The target is the GTP-dependent dephospho-CoA kinase of a Candidatus Bathyarchaeota archaeon.

Target sequence: MKIIYAITPELRKTLKTPFGILLCGTFPESMKKFATIVEERKPPKIVTVGDTVTRNLHRHGISPQLSITDNRSMRKPIRPTIYPVDKIVKVKNPQGTITEEAAKAVHEAILKSEKVQIRVDGEEDLLTIIAVLNSPEKTLVVYGQPYEGMVVVEVTAEKKAEASRILEAMKVRKPK

Starting minibinder sequence: SKKEKRKLYRKLFITYEDMYDVFEELAKRGNKDAEAIKKYLEDAAENFYYFNKESEEDLKEKLKFFKKMLEIMKKLLQ

The two are predicted to dock like this:
């Protein structure tokens, strides 16, 4: 397992600000707003990060091309975190990091036409940055904002540049 | 066909999630059948780990059972 990015306390504080448009409200309210956005923008791909937004989209008949979920909630016996996708890929991604295997899995899944769920052993939230960097423009990357709603990131050249700067600040460097 | 299995997976998922919502309401109301229903749902949830390995015919049969169970559960709310 090779860690290629690691968050700092300073950057973690900065990243608490939503990376895109915050759709406030209860889950039904934010899903209504999201469904309208999907109909209007007709994105080439939809990527979800986190169990709650992934479950919510699938329930509303919106099937993301890529669903990135953590592995820690998979054994809730009455409500499993397995979704109706074509393929499930497992990766390790320790808290506060991005591993090479996780970044590669996200990149490869975005390129495919089949629907993929990536199950993360660890934390998946920082993989939002990889998804924004690697997705085609106009893709919607969606993640949950605890207690506030859901965040929708439309991938643009500006957002890719922003994602790139964040990753550069997170780069793990080893002396020779 | 993979298209048909994908449609069946989605229908199974949505129907199961509907059963979960009705179960939550039955349990909240203290319905006497809630514990038996919980056990049924736990057993049914294990099937999510095998949906992509099952035949189209098996998935159709499971969907029939899920839909019938959902109707029974909805009647318990009335």
């Amino acid at each position: 397992m090779k860690i290629i990015y690691a968050i700092t306390p300073e950057l973690r504080k900065t990243l608490k600000t939503p990376f895109g448009i915050l759709l406030c409200g209860t889950f039904p309210e934010s899903m209504k707003k999201f469904a309208t956005i999907v109909e209007e923008r007709k994105p080439p791909k939809i990527v979800t990060v986190g169990d709650t937004v992934t479950r919510n989209l699938h329930r509303h008949g919106i099937s993301p091309q890529l669903s990135i979920t953590d592995n820690r909630s998979m054994r809730k016996p009455i409500r499993p975190t397995i979704y109706p996708v074509d393929k499930i890929v497992k990766v390790k991604n320790p808290q506060g990091t991005i591993t090479e295997e996780a970044a590669k899995a996200v990149h490869e899944a975005i390129l495919k036409s089949e629907k993929v769920q990536i199950r993360v052993d660890g934390e998946e939230d920082l993989l939002t940055i990889i998804a924004v960097l690697n997705s085609p423009e106009k893709t919607l990357v969606v993640y949950g904002q605890p207690y506030e709603g859901m965040v929708v990131v439309e991938v643009t050249a500006e957002k890719k540049a922003e994602a790139s700067r964040i990753l550069e600040a997170m780069k793990v460097r080893k002396p020779k | 066909s993979k298209k048909e299995k994908r449609k069946l997976y989605r229908k199974l998922f949505i129907t199961y999630e509907d059963m979960y919502d009705v179960f939550e309401e039955l349990a909240k109301r203290g319905n006497k059948d809630a514990e038996a229903i919980k056990k049924y749902l736990e057993d049914a949830a294990e099937n999510f780990y095998y949906f992509n390995k099952e035949s189209e015919e098996d998935l159709k049969e499971k969907l029939k059972f899920f839909k019938k169970m959902l109707e029974i559960m909805k009647k318990l709310l009335q």

Every structure and every effect on binding described here comes from computation, not from experiment.

## Mutant 1: E17I

There is reason to expect that E17I makes binding to the target weaker. In the starting design, our template for now, E17 sits on the binder's first helix and forms salt bridges with the target's R55, R59 and R79. Isoleucine offers these arginines no countercharge, which probably explains why the mutant cannot be placed reliably on the target. We keep E17.

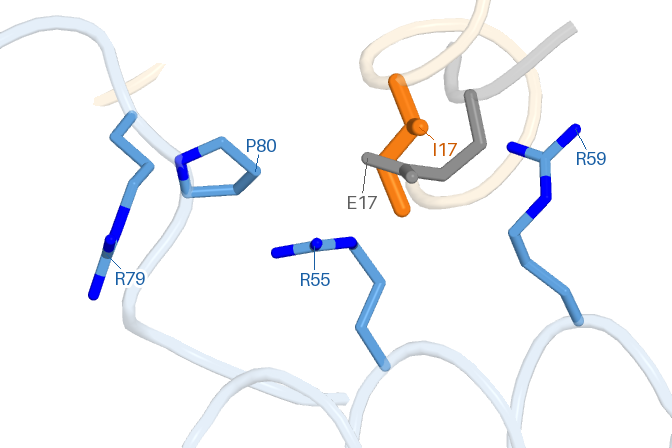
E17I beside the target's R55, R59 and R79, with the old side chain in gray, the new one in orange and target residues in blue. The close-ups each come from a single predicted structure, whose polar contacts are dashed; the text follows the consensus of the predictions, so the two can differ.

## Mutant 2: Y49Q

The Y49Q variant is built from the template and is predicted to be the stronger binder. Y49, in a binder loop, rests against the target's I82, which glutamine only grazes. Elsewhere, the binder's F13 and Y16 gain contact with the target's P80, and its A45 with R79. Removing the ring may let the helices settle closer to this target loop. The mutant becomes the template.

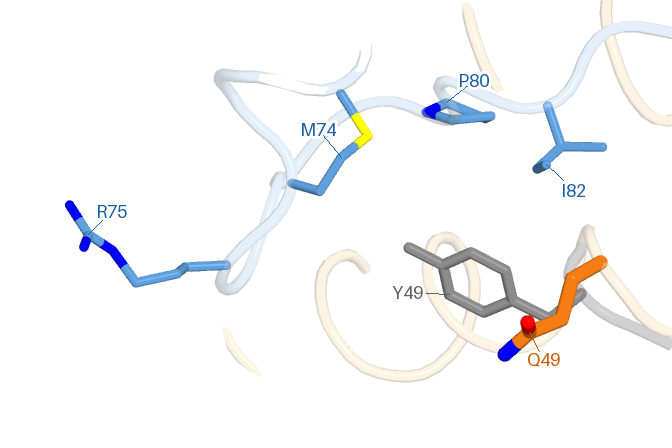
Y49Q with the target's P80 and I82.

## Mutant 3: Y20F and E42Q

What Y20F and E42Q do, basically, is leave predicted binding about where it was. On the first helix, F20 lies against the target's I78 and R79 just as tyrosine does. On the second, Q42 keeps the glutamate's contact with I78 but loses the target's K76. Neither the hydroxyl nor the charge appears essential, although opposing effects could cancel. The template is unchanged.

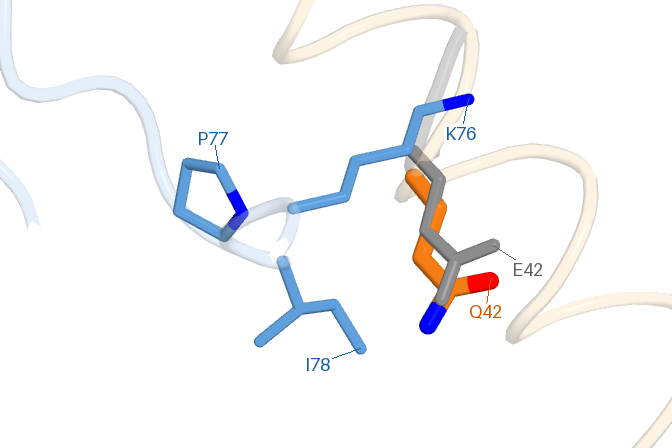
E42Q with the target's K76, P77 and I78.

## Mutant 4: D21F

With D21F, the modelled association with the target seems to deteriorate sharply. D21, one helical turn beyond E17, forms a salt bridge with the target's R59. Phenylalanine removes the charge and brings a bulky ring to a polar site, and either change could explain why no dependable binding arrangement emerges. We keep D21.

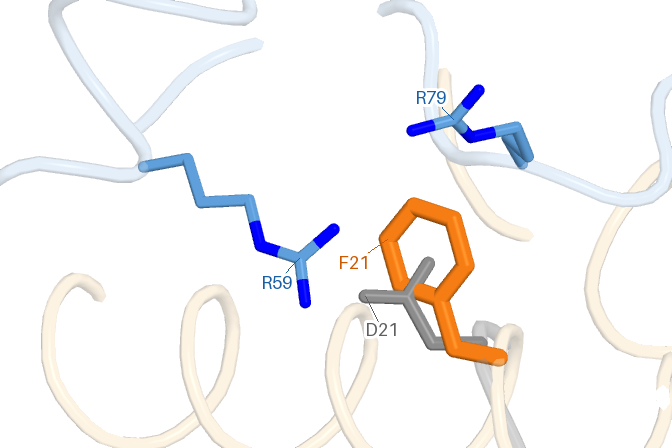
D21F, superimposed on the template's pose, with the target's R59 and R79.

## Mutant 5: Y9F and K38L

With Y9F and K38L, the predicted complex seems more loosely bound. On the first helix, F9 retains contact with the target's P84 but cannot make the tyrosine's hydrogen bond to the backbone of Y83. On the second, K38 touches the target's I78, whereas leucine finds no lasting partner.

The binder also shifts: its Y16 leaves I78, giving up a backbone hydrogen bond, and meets the target's T81 and I82. We cannot assign the loss to one replacement, and neither is retained.

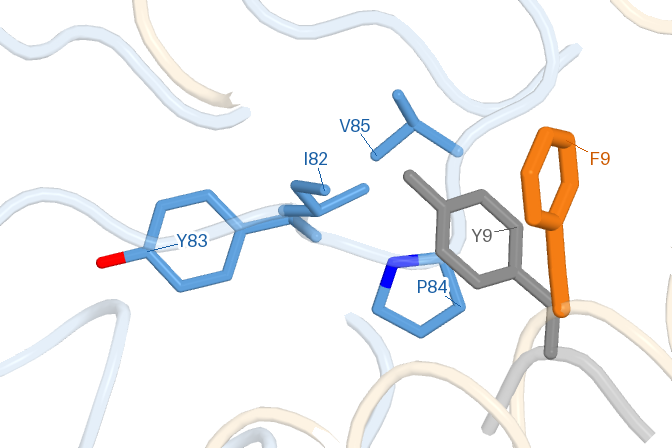
Y9F with the target's Y83, P84 and V85.

## Mutant 6: F13H

With F13H, predicted binding weakens greatly. F13, on the first helix, nestles among the target's H58, R59, P80, Y83 and P84. Histidine is also aromatic, but smaller and more polar, so it probably fills this site poorly and costs more to remove from water. The model finds no trustworthy placement for the mutant, and the template stands.

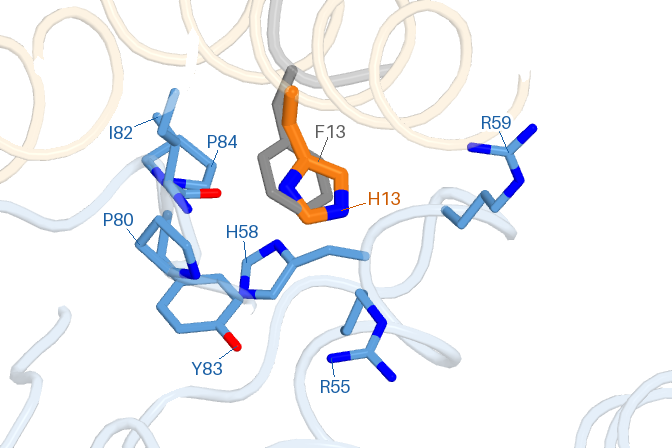
F13H among the target's H58, R59, P80, Y83 and P84.

## Mutant 7: E17D and D21Q

There is reason to expect that E17D with D21Q makes binding weaker. D17 still pairs with the target's R55, R59 and R79, but loses the glutamate's close fit against R55 and a backbone hydrogen bond involving R59. Neutral Q21 gives up the salt bridge to R59 and only brushes R59 and R79. Shorter reach at 17, lost charge at 21, or both may be responsible. We discard the pair.

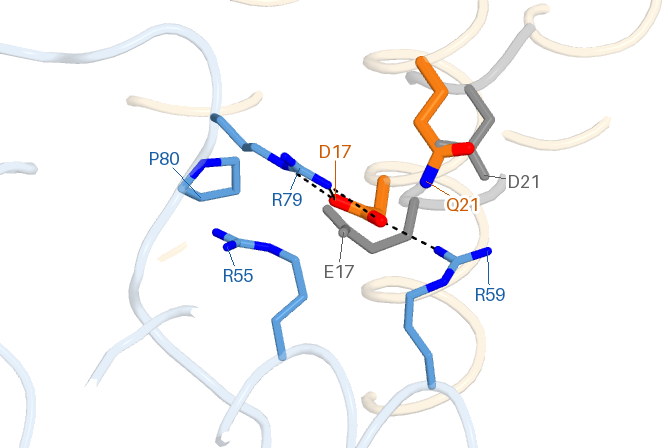
E17D and D21Q with the target's R55, R59 and R79.

## Mutant 8: E17D and D18V

The variant carrying E17D and D18V is expected to be a weaker binder than the template. D17 again keeps the salt bridges but not the backbone hydrogen bond. Next door, valine hardly reaches the target's R59, with which D18 forms a salt bridge. The binder's F13 also loses contact with R59 and P80.

Both E17D mutants remove a neighbouring acid as well, so neither tells us the cost of aspartate alone. The template stays.

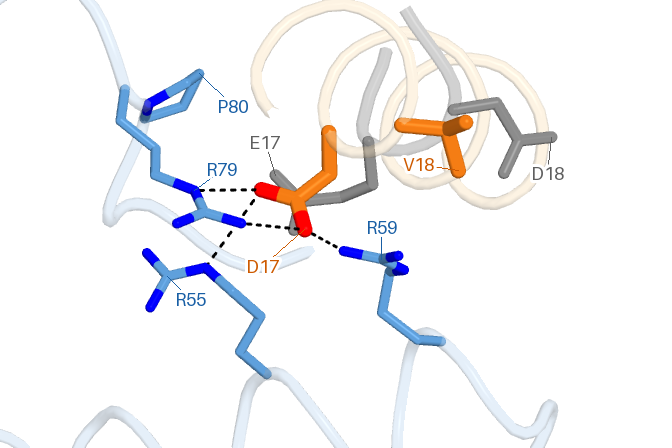
E17D and D18V with the target's R55, R59 and R79.

## Mutant 9: R10Y

What R10Y does, basically, is reduce predicted binding. R10, on the first helix, touches the target's P84 and lies near the like-charged K115. Tyrosine removes that charge and hydrogen-bonds to the backbone of the target's H58 and G61.

However, it leaves P84, while the binder's E17 loses some contact with R55 and R59, and its F23 loses I78. The new hydrogen bonds apparently do not make up for the disturbed fit. R10Y is dropped.

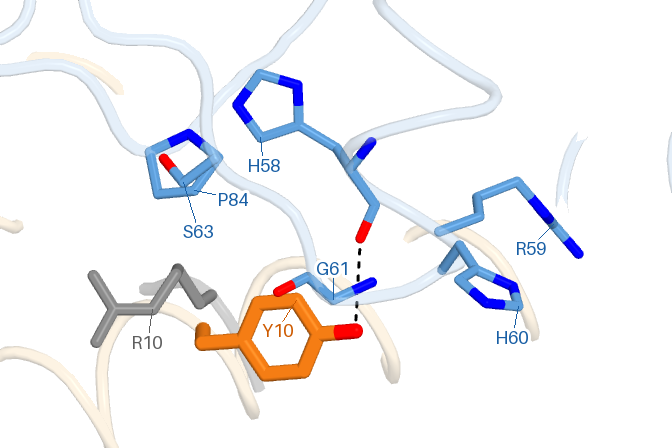
R10Y with the target's H58, G61 and P84.

## Mutant 10: I14V and E17R

With I14V and E17R, the association seems to deteriorate severely in the prediction. I14, on the first helix, leans on the target's R59, and valine shortens it. Arginine at 17 puts a positive charge where glutamate pairs with R55, R59 and R79. Repulsion is the likelier cause, although the replacements are not tested separately and the mutant's position is too uncertain to inspect. Neither goes forward.

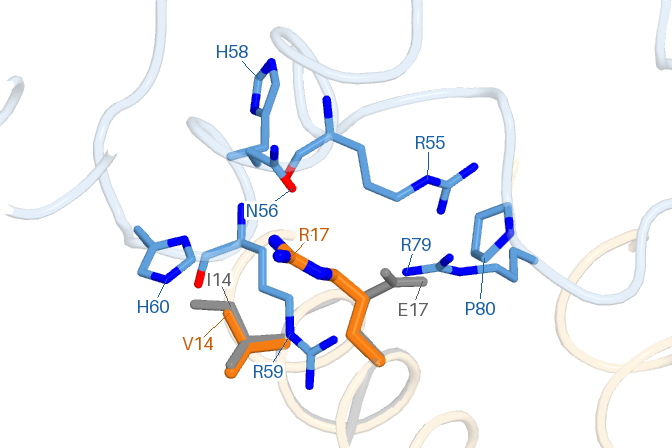
I14V and E17R, superimposed on the template's pose, with the target's R55, R59 and R79.

## Mutant 11: F13L

With F13L, the computed complex seems far more loosely bound. Leucine preserves hydrophobicity but lacks the flat face that F13 presents to the site around the target's H58, Y83 and P84, and no convincing docked structure results. Taken with F13H, this suggests that the site needs a large aromatic surface. We keep the template.

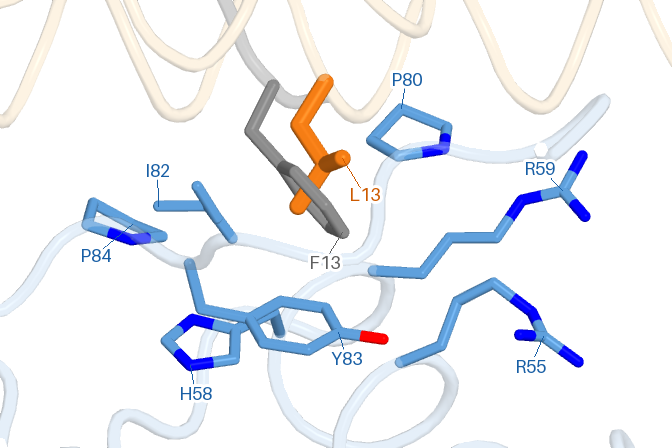
F13L among the target's H58, R59, P80, Y83 and P84.

## Mutant 12: Y9W and F13W

With Y9W and F13W, predicted binding improves. W9 gives up the hydrogen bond to the target's Y83 but covers V85 as well as P84. W13 keeps H58, R59, Y83 and P84, exchanges P80 for R55, and hydrogen-bonds to the backbone of I82. The binder's F48 also reaches I82, though some contacts elsewhere lapse.

Tryptophan offers both a broader ring and an NH donor, which plausibly suits this surface and its available backbone. The credit belongs to the pair, and both enter the template.

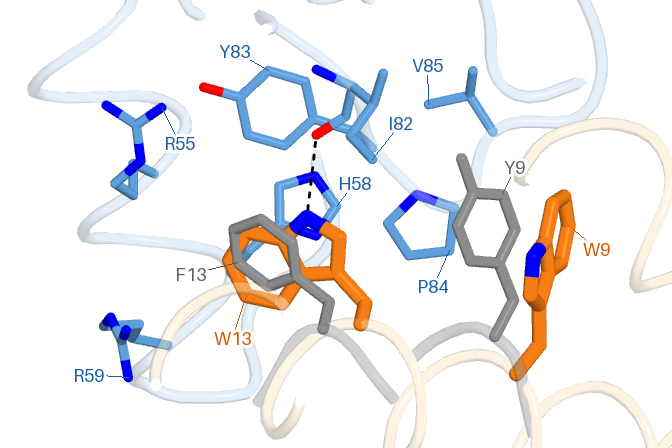
Y9W and F13W with the target's R55, H58, I82, Y83, P84 and V85.

## Mutant 13: E17L and Y20A

There is reason to expect that E17L with Y20A makes binding much weaker. In the current template, E17 forms salt bridges with the target's R55 and R79, while Y20 lies against R79 and P80. The replacements remove the charge and the ring together, probably stripping R79 of both kinds of support. The model cannot settle on a bound structure, and we retain neither.

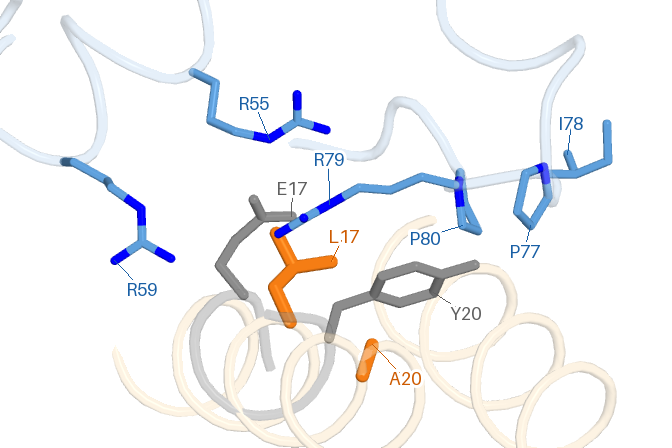
E17L and Y20A, superimposed on the template's pose, with the target's R55, R79 and P80.

## Mutant 14: D21E and Q49V

The variant with D21E and Q49V is predicted to bind more weakly than the template. D21 here pairs with the target's R59 and R79, whereas the longer glutamate pairs only with R59. Q49 now touches the target's I88, but valine makes no persistent contact, and the neighbouring F48 loses I82. Either replacement could account for the decline. We keep D21 and Q49.

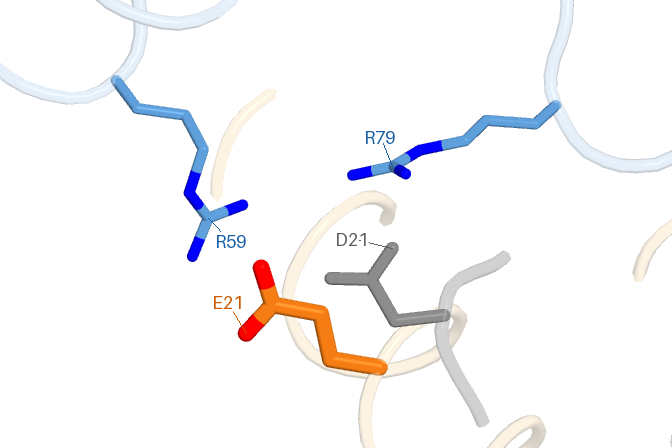
D21E with the target's R59 and R79.

## Mutant 15: R10E and L77A

What R10E and L77A do, basically, is boost predicted binding. R10 in this template hydrogen-bonds to the backbone of the target's H58; E10 lies against P84 instead. The binder's R6 gains contact with the target's V85 and K115, despite sharing the lysine's charge, while D18 loses its salt bridge to R59.

An acid at 10 may suit this positively charged surface, although it forms no salt bridge. The binder's position 77, on the third helix, has no stable target contact before or after, so contacts cannot explain any contribution from L77A. Both enter the template.

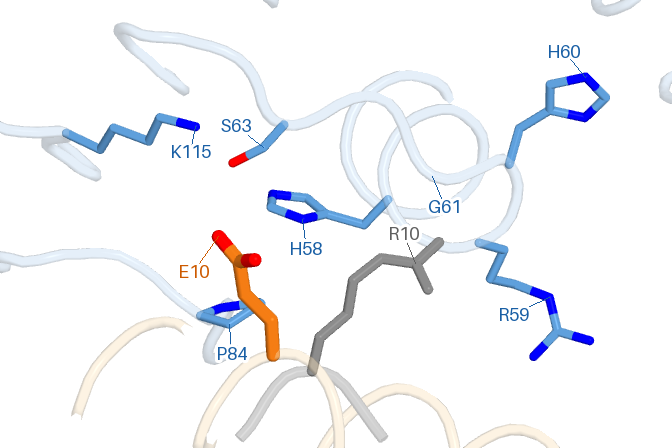
R10E with the target's H58, P84 and K115.

## Mutant 16: E17M

With E17M, the predicted association seems to deteriorate. Methionine touches the target's R59 and P80 but cannot replace the salt bridges to R55, R59 and R79. The binder's W13 also loses its hydrogen bond to I82. New contacts from W9, Y16 and Y20 apparently fail to compensate, again pointing to a need for negative charge at 17. We keep E17.

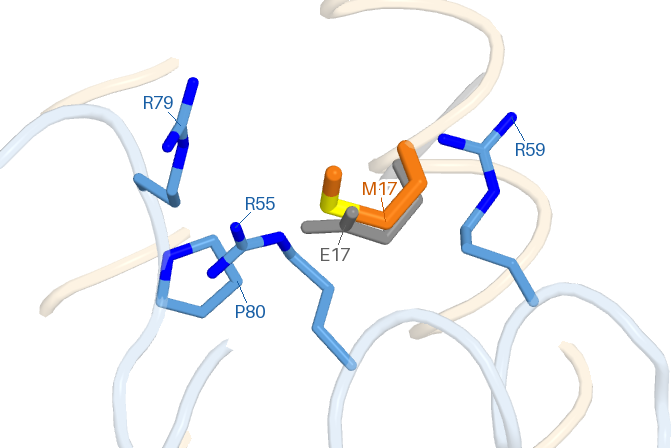
E17M with the target's R55, R59, R79 and P80.

## What the target asks of a binder

The best design is mutant 15, carrying Y9W, R10E, F13W, Y49Q and L77A. It is predicted to bind far better than the starting design, and its interface is modelled with confidence.

Final sequence: SKKEKRKLWEKLWITYEDMYDVFEELAKRGNKDAEAIKKYLEDAAENFQYFNKESEEDLKEKLKFFKKMLEIMKKLAQ

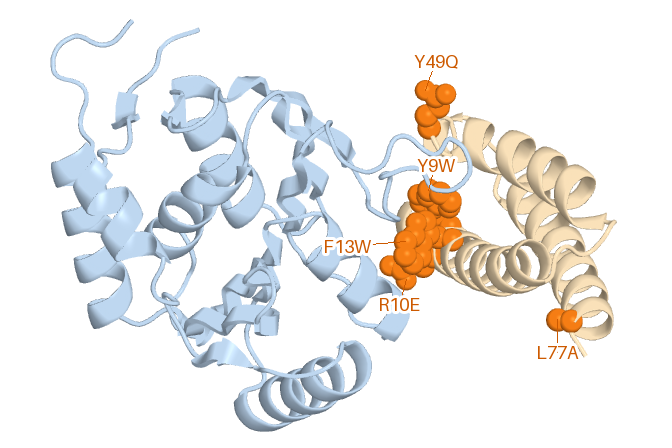
The final complex, with the target in pale blue, the binder in pale orange and side chains that differ from the start as orange spheres.

The predictions favor acids facing the target's R55, R59 and R79, specifically glutamate at binder position 17 and aspartate at 21. Every mutant altering either fares worse, even when it preserves the charge, though those conservative changes come with second replacements.

They also favor a large aromatic residue at binder position 13, among the target's H58, Y83 and P84, with tryptophans at both 9 and 13 the best combination tried. Glutamine is preferred to tyrosine at 49, and glutamate at 10 is favored in company with A77.

Around this core, the binder's Y16, Y20, F23, L41, E42, A45 and F48 cover the target loop from P77 to I82, while its K2 and R6 form salt bridges with the target's E114 and D86. Most of these binder positions are untested, although F20 with Q42 is tolerated.

The predictions argue against hydrophobic or positive side chains at 17, phenylalanine at 21, histidine or leucine at 13, and tyrosine at 10.